# An antibody Fv against ribosomal protein uS8

The starting design was an antibody Fv that sat against a largely helical surface of uS8, a protein of the small ribosomal subunit from Pseudomonadota.

Target sequence: MSMQDPIADMFTRVRNAQQRLKPFVLCPKTNYKATILDVLAREGFINGYETVEMDGKPQLKIQLKYHDGQSVIHKISRVSKPSLPVYAAFDDMEPVCNGLGIRIISTSNGLMSDRELRALHADKKTKLGGEVVGEVL

Starting design: VH: QVQLQESGPGLVKPSQTLSLTCTVSAYSDSSHYLWNWIRQHPGKGLEWIGYIYLGGLTRYNPSLKSRVTISRDTSKNQFSLKLSSVTAADTAVYYCARSNFGNQKTSWGQGTTLTVSS VL: DIQMTQSPSSLSASVGDRVTITCRASQNNYIFSAWYQQKPGKVPKPLIYSASNLYSGVPSRFSGSGSGTDFTLTISSLQPEDVATYFCHQSSYRLSTFGAGTKLELK

Here is the predicted structure of the unmutated complex.
């Protein structure tokens, strides 16, 4: 089965590894994936990540986060897909689970959470929306 | 390796706003980089002030948040600290630093001493 | 708020001794863990990043370990040039906090 959505693949690897309570998971590196992981790390859903080399190929080593024996990420899902892009206007985005979760938004200013996007635009009177890459709870 | 250099007035009077600038060899809005200000009071430990990242987002130490503004000018490879309503308690060596979330490394500037005195 | 407890606050040891400095965070937060060495009048020098990795040029007698809330810096065989104050540093997704420091002196 060929890989049609590398981001969905990364999310699946994270989900499966957490179900098995693994301390980390490996995923083939791209800069775009690393940028998504930056959002997850900044929002406290993972402990971080690092680049490692395996068989001459760069891998993202994603450090998974747990609290009281349970994964900090309860749900991670791909929203926008290559075959079906999903966009949201800034004003139309409601907080995920009353603010306990986030949306990962691809904007002209880079990838950020919906929470970060609101903070960036609070006093700027700029209403940027973007592609909804995924949701994390 | 990034090079960072602090500059500022050296001496500021009480109740004024201190203003420091960090000039860097290459400033980047990359999501990997956090651009920090950190200070150290005479004979004391290090205190994180805050950072600026991405398209201008900031996070500040809660104890200082009401008085702190961090900003950037990417065309000049600079980011700056303003701390309002200073007192003698704000006398310290001020450092700028770049943290990289990807590899968790931090590069430090040389530090600049700022004295608050009448 | 994250509290960082670094111990001991000061330490005297002889050349050749194994020295251990510990740092404990009040909460299991996001880990951006580092150790720094600072000599009087100097900028903090990075020693360890990501809890256990040495910066380039740092002597192999330095090592770091730990995860979650508990972190340790070890000097396997103390040298005279290791006299300094040592700081731990940990970042959460919202905050960055330094330990109060450990002043290391020779006997």

All structures and changes in binding were computed, and none was measured in the laboratory. Binder residues are labelled heavy or light, and numbering runs sequentially along each chain rather than by an antibody scheme.

In CDR-H1, heavy Ser31 and His32 hydrogen-bonded to target Asp38. One helical turn away, target Arg42 was surrounded by heavy Tyr53, Leu54 and Phe101 and by light Tyr93, which also met target Glu43. CDR-H2 covered a second patch, with heavy Leu54 against target Met112 and heavy Leu57 against target Glu116, Ala119 and Leu120. Heavy Arg59 and light Arg94 both lay near the like charge of target Arg115.

## 1. Heavy Leu57→Tyr

Heavy Leu57→Tyr was a large predicted regression from the parent sequence. The leucine had rested on target Glu116, Ala119 and Leu120, whereas the mutant could not be placed reliably. A long, flat phenol probably fitted poorly where a compact aliphatic group had served. The leucine was kept.

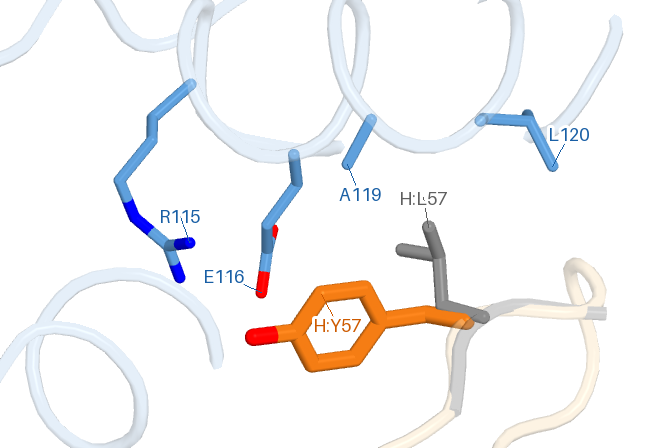
Heavy Leu57→Tyr laid onto the parent pose, with the old side chain gray, the new one orange, and target Arg115, Glu116, Ala119 and Leu120 blue. These views use one predicted model apiece and draw its polar contacts as dashes; the description keeps to bonds found in a majority of the models.

## 2. Heavy Tyr53→Ile + heavy Gly56→Ile

With heavy Tyr53→Ile + heavy Gly56→Ile present, the binder's hold was predicted to tighten. Heavy position 53 gave up its contact with target Arg42, while heavy Ile56 reached target Leu120, where glycine had made no lasting contact. The pose shifted: heavy Leu57 exchanged target Ala119 for Met112, and heavy Phe101 gained target Asp38 and Ala41.

Added nonpolar packing was a plausible cause, although neither mutation was tested alone. The double mutant became the parent sequence.

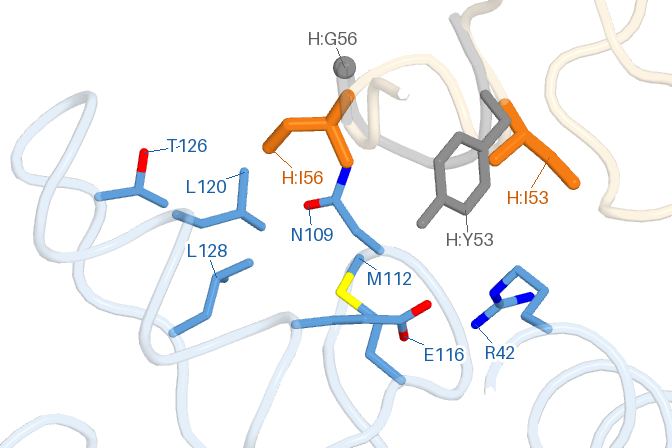
Heavy Tyr53→Ile + heavy Gly56→Ile with target Arg42, Met112, Glu116 and Leu120.

## 3. Heavy Leu57→Phe

Predicted engagement of the target by the heavy Leu57→Phe mutant waned sharply. Leucine had bridged target Met112, Glu116 and Leu120, but phenylalanine yielded no dependable pose. Because this ring lacks tyrosine's hydroxyl and still failed, size or shape seemed a likelier problem than polarity. The mutation was dropped.

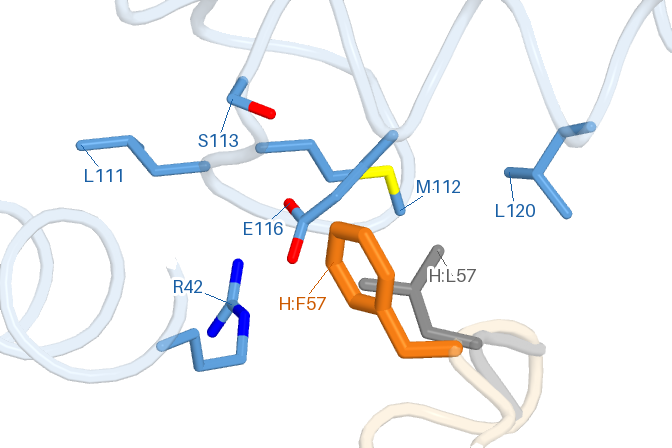
Heavy Leu57→Phe laid onto the parent pose, near target Arg42, Met112, Glu116 and Leu120.

## 4. Heavy Ser31→Tyr

Heavy Ser31→Tyr within CDR-H1 strongly disfavored modelled binding. Serine had lain against target Asp38 and hydrogen-bonded to it, and with tyrosine the placement of the Fv became uncertain. Both residues offer a hydroxyl, but tyrosine carries it beyond a bulky ring that may have crowded the target helix. The parent sequence stood.

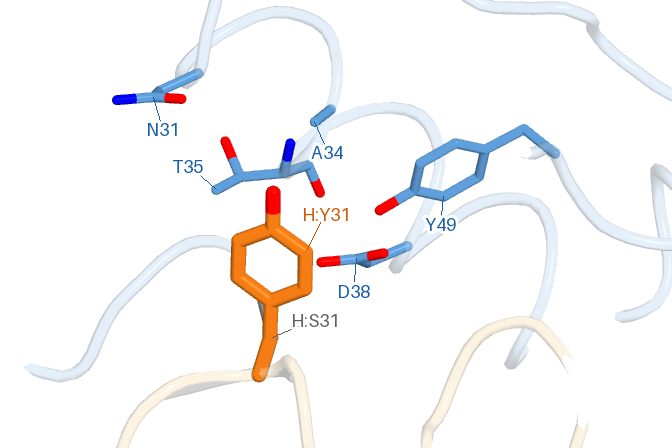
Heavy Ser31→Tyr laid onto the parent pose, beside target Asn31, Ala34, Thr35, Asp38 and Tyr49.

## 5. Heavy Leu57→Phe + heavy Phe101→Asn

Heavy Leu57→Phe + heavy Phe101→Asn was expected to weaken binding greatly. In a shifted pose, heavy Phe57 met target Glu116 and Ala119 but missed Met112 and Leu120. Heavy Asn101 kept target Asp38 while losing Ala41 and Arg42. Heavy Ser31 left target Asp38, and the salt bridge from heavy Arg59 to target Glu116 broke. New hydrogen bonds to target Asn109 and the Leu111 backbone evidently did not compensate.

Since heavy Leu57→Phe had been very damaging alone, the cost of removing the heavy Phe101 ring could not be separated out. Neither mutation was retained.

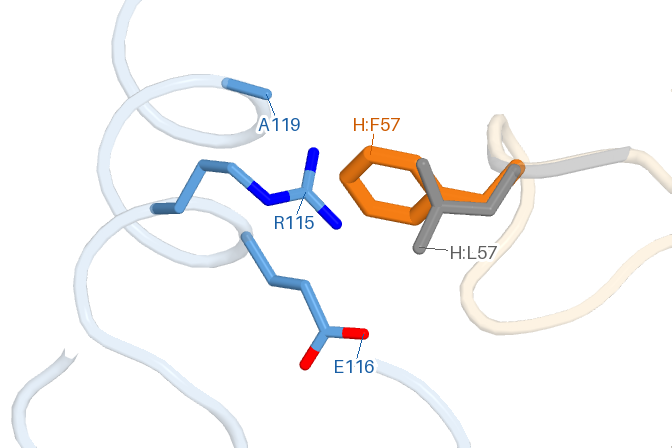
Heavy Leu57→Phe, with the parent binder laid onto the new pose, beside target Arg115, Glu116 and Ala119.

## 6. Heavy Leu54→Phe

The heavy Leu54→Phe mutant, modelled with the target, appeared to be a much weaker binder. Leucine had nestled against target Met112, a natural pairing of nonpolar side chains, and no convincing complex emerged after its replacement. This site too seemed to need a particular shape as well as hydrophobicity, and the leucine stayed.

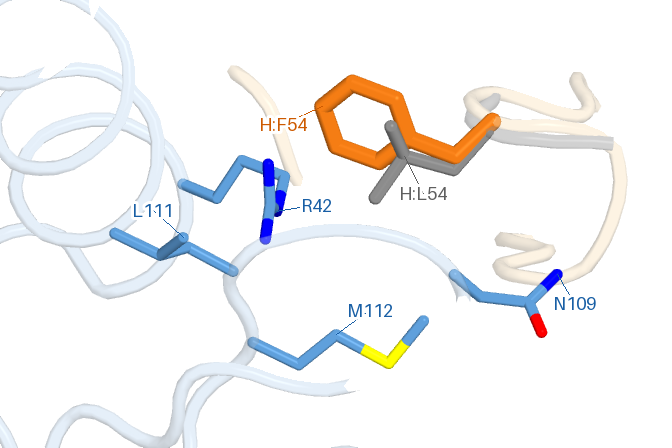
Heavy Leu54→Phe laid onto the parent pose, with target Arg42, Asn109, Leu111 and Met112.

## 7. Heavy Ile56→Met

Heavy Ile56→Met brought essentially no predicted change from the parent sequence. Isoleucine had touched target Leu120, and the longer, flexible methionine also reached target Asn109, Met112 and Leu128. The cost of ordering that side chain may have offset its wider reach. Isoleucine was carried forward.

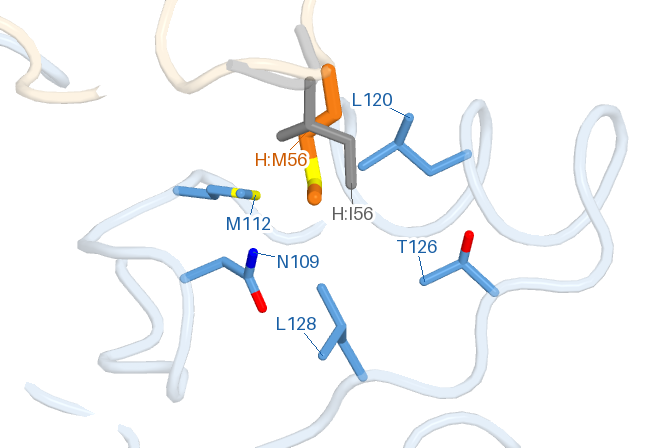
Heavy Ile56→Met among target Asn109, Met112, Leu120, Thr126 and Leu128.

## 8. Heavy Ile56→Val + heavy Leu57→Ile

With heavy Ile56→Val + heavy Leu57→Ile in place, the computed hold on the target loosened. Heavy Val56 still met target Leu120, while heavy Ile57 retained target Met112 and Glu116 but lost Leu120. Moving the branch point toward the backbone may have spoiled the fit at heavy position 57, though the shorter valine could also have contributed. Both mutations were discarded.

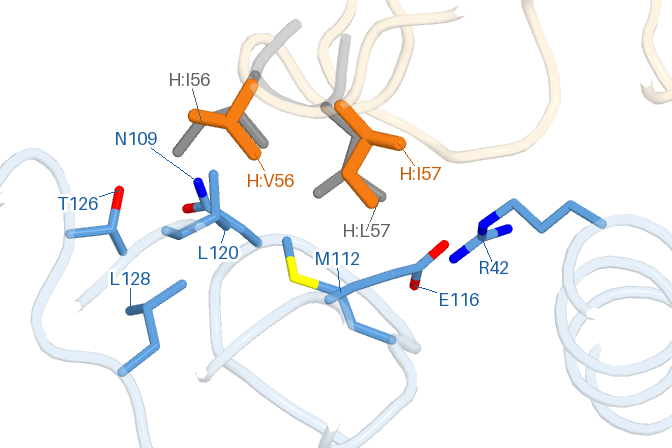
Heavy Ile56→Val + heavy Leu57→Ile with target Met112, Glu116, Leu120 and Thr126.

## 9. Heavy Gly55→Ile

Modelled engagement of the target by the heavy Gly55→Ile mutant intensified. Neither residue made a persistent target contact, and the differences appeared elsewhere. Heavy His32 gained packing against target Thr35, and heavy Gly102 formed a backbone-to-backbone hydrogen bond with target Tyr49. Meanwhile heavy Ser31 released target Asp38 and heavy Leu57 released target Leu120, so those contacts were dispensable in this setting.

Replacing glycine restricts a backbone, and a change in CDR-H2 conformation may have altered how the other loops sat. The mutant became the parent sequence.

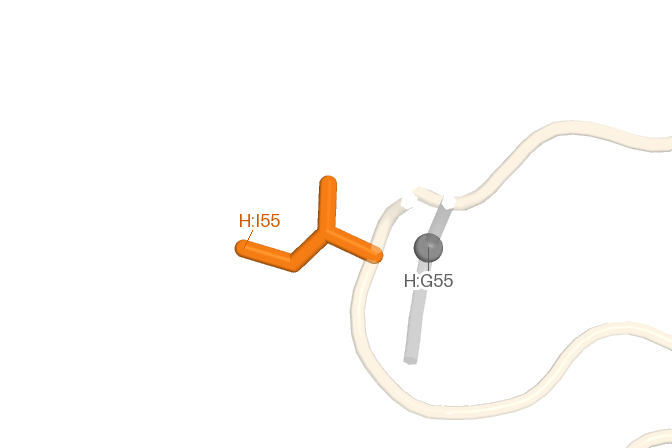
Heavy Gly55→Ile, with no target residue close enough to be drawn.

## 10. Heavy Leu54→Ile + heavy Asn103→His

Heavy Leu54→Ile + heavy Asn103→His within the binding loops strongly disfavored predicted binding. The leucine had contacted target Met112 and the asparagine target Glu50, but the mutant had no well-defined pose. Altered branching beside the methionine or a larger ring beside the glutamate could have been responsible. The pair was set aside with its effects unresolved.

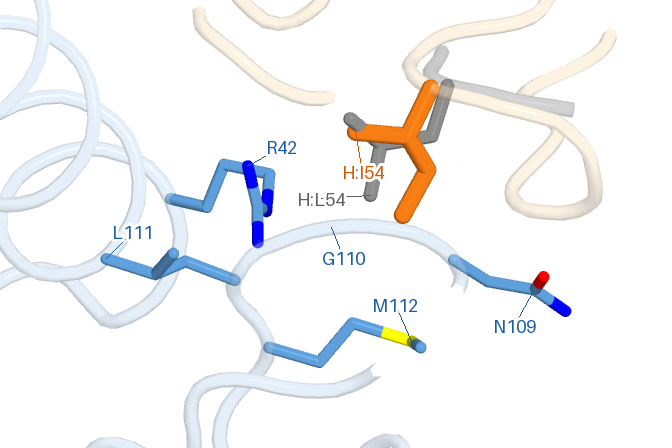
Heavy Leu54→Ile near target Arg42, Asn109, Gly110, Leu111 and Met112.

## 11. Light Ser92→Asn

Light Ser92→Asn was expected to improve binding. This CDR-L3 position had no stable target contact before or after the mutation. Elsewhere, heavy Leu57 recovered target Leu120, and heavy Ile56 lost a contact with target Asn109. The effect was presumably indirect, and the contacts did not reveal its mechanism. The mutation joined the parent sequence.

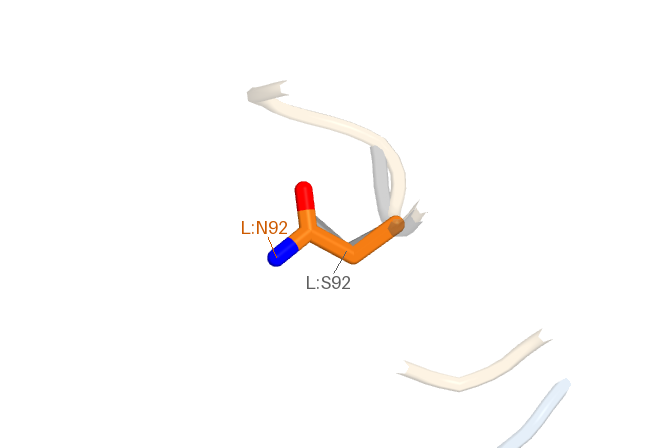
Light Ser92→Asn, with no target residue near enough to appear.

## 12. Light Tyr93→Gln

Modelled in complex, the light Tyr93→Gln mutant seemed a far weaker binder. Tyrosine had covered target Ala41 and Arg42, whereas glutamine lay against Arg42 and Glu43. Heavy His32 and Ile56 gained packing, and light Arg94 no longer sat close to target Arg115, yet these changes did not rescue the mutant.

An aromatic ring offers a broad face to an alanine methyl group and an arginine side chain, which a flexible amide probably could not reproduce. Tyrosine was retained.

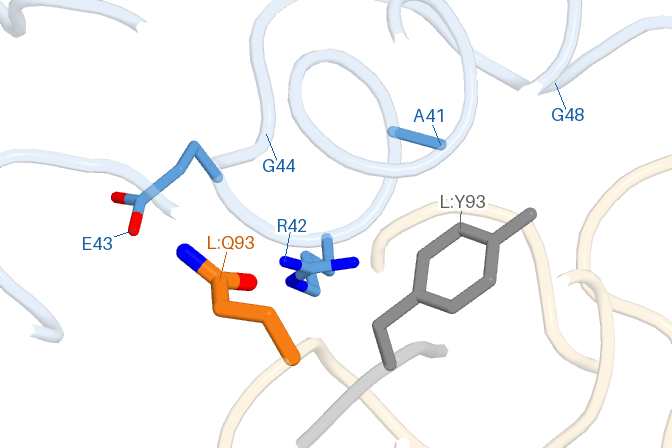
Light Tyr93→Gln beside target Ala41, Arg42, Glu43, Gly44 and Gly48.

## 13. Heavy His32→Asn + heavy Ile53→Phe

Heavy His32→Asn + heavy Ile53→Phe was a steep computed regression from the parent sequence. Heavy His32 had hydrogen-bonded to target Asp38 and the Asn31 backbone while resting on Ala34 and Thr35. Heavy Ile53 had by then settled against target Arg42. The mutant gave no trustworthy arrangement.

Asparagine may have been too short to replace the imidazole's interactions, or phenylalanine too bulky beside the arginine. Neither could be blamed individually, and both were dropped.

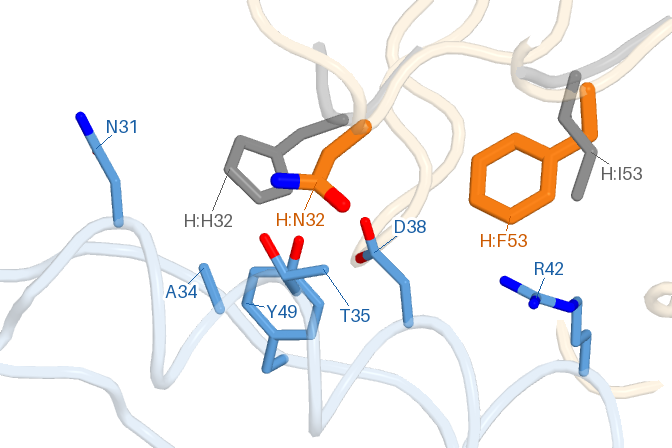
Heavy His32→Asn + heavy Ile53→Phe laid onto the parent pose, with target Asn31, Ala34, Thr35, Asp38 and Arg42.

## 14. Heavy Leu57→Arg

With heavy Leu57→Arg present, the binder's hold was predicted to loosen drastically. Leucine had fitted against target Met112, Glu116 and Leu120, and the mutant could not be positioned with confidence. Arginine could in principle pair with the glutamate, but its length and charge probably suited the nonpolar neighbors poorly. The parent sequence was unchanged.

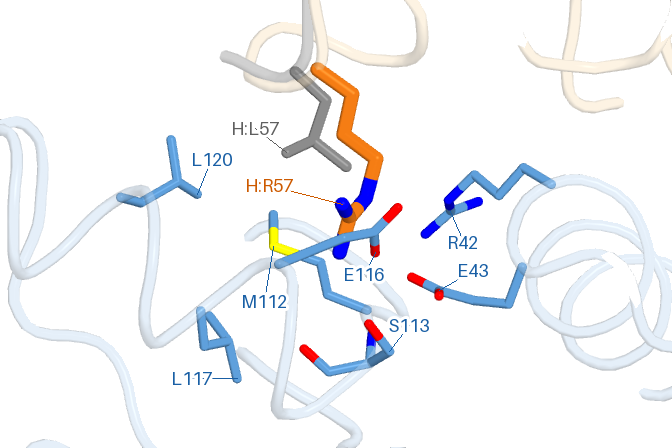
Heavy Leu57→Arg laid onto the parent pose, near target Arg42, Met112, Glu116 and Leu120.

## The resulting design

The best design was the mutant of trial 11, carrying heavy Tyr53→Ile + heavy Gly55→Ile + heavy Gly56→Ile + light Ser92→Asn. Its interface was modelled with confidence, and its predicted binding was far better than that of the starting design.

Final sequence: VH: QVQLQESGPGLVKPSQTLSLTCTVSAYSDSSHYLWNWIRQHPGKGLEWIGYIILIILTRYNPSLKSRVTISRDTSKNQFSLKLSSVTAADTAVYYCARSNFGNQKTSWGQGTTLTVSS VL: DIQMTQSPSSLSASVGDRVTITCRASQNNYIFSAWYQQKPGKVPKPLIYSASNLYSGVPSRFSGSGSGTDFTLTISSLQPEDVATYFCHQSNYRLSTFGAGTKLELK

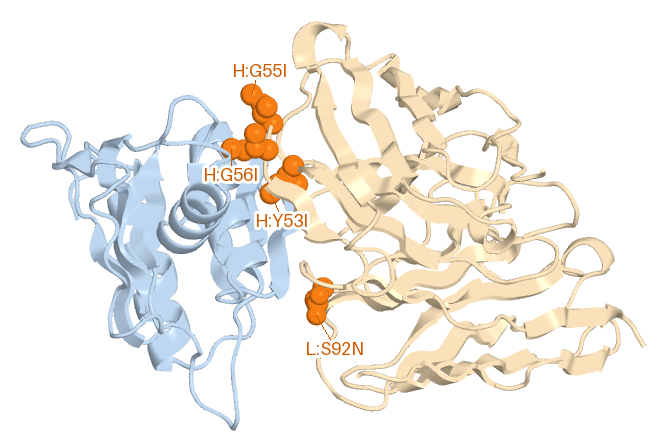
The final complex, with the target pale blue, the binder pale orange, and side chains that differ from the start as orange spheres.

## What uS8 wants from a binder

At target Met112, Glu116 and Leu120, the predictions favored an aliphatic CDR-H2: leucine at heavy 54 and 57, and isoleucine or methionine at heavy 56. Heavy Arg59 added a salt bridge to target Glu116.

Along the target helix from Asn31 to Arg42, they favored an aromatic ring at light 93. The best design also placed the hydrogen-bonding heavy His32 and the nonpolar heavy Ile53 and Phe101 there, although these positions were changed only in double mutants. Nearby, heavy Gly102 bonded to the backbone of target Tyr49, heavy Asn103 met target Glu50, and light Ile31 met target Asn47. Away from direct contact, heavy Ile55 and light Asn92 each improved predicted binding.

The predictions disfavored the aromatic replacements tried at heavy 31, 54 and 57, arginine at heavy 57, and glutamine at light 93. On this surface they favored side chains of fitting shape over extra bulk or reach.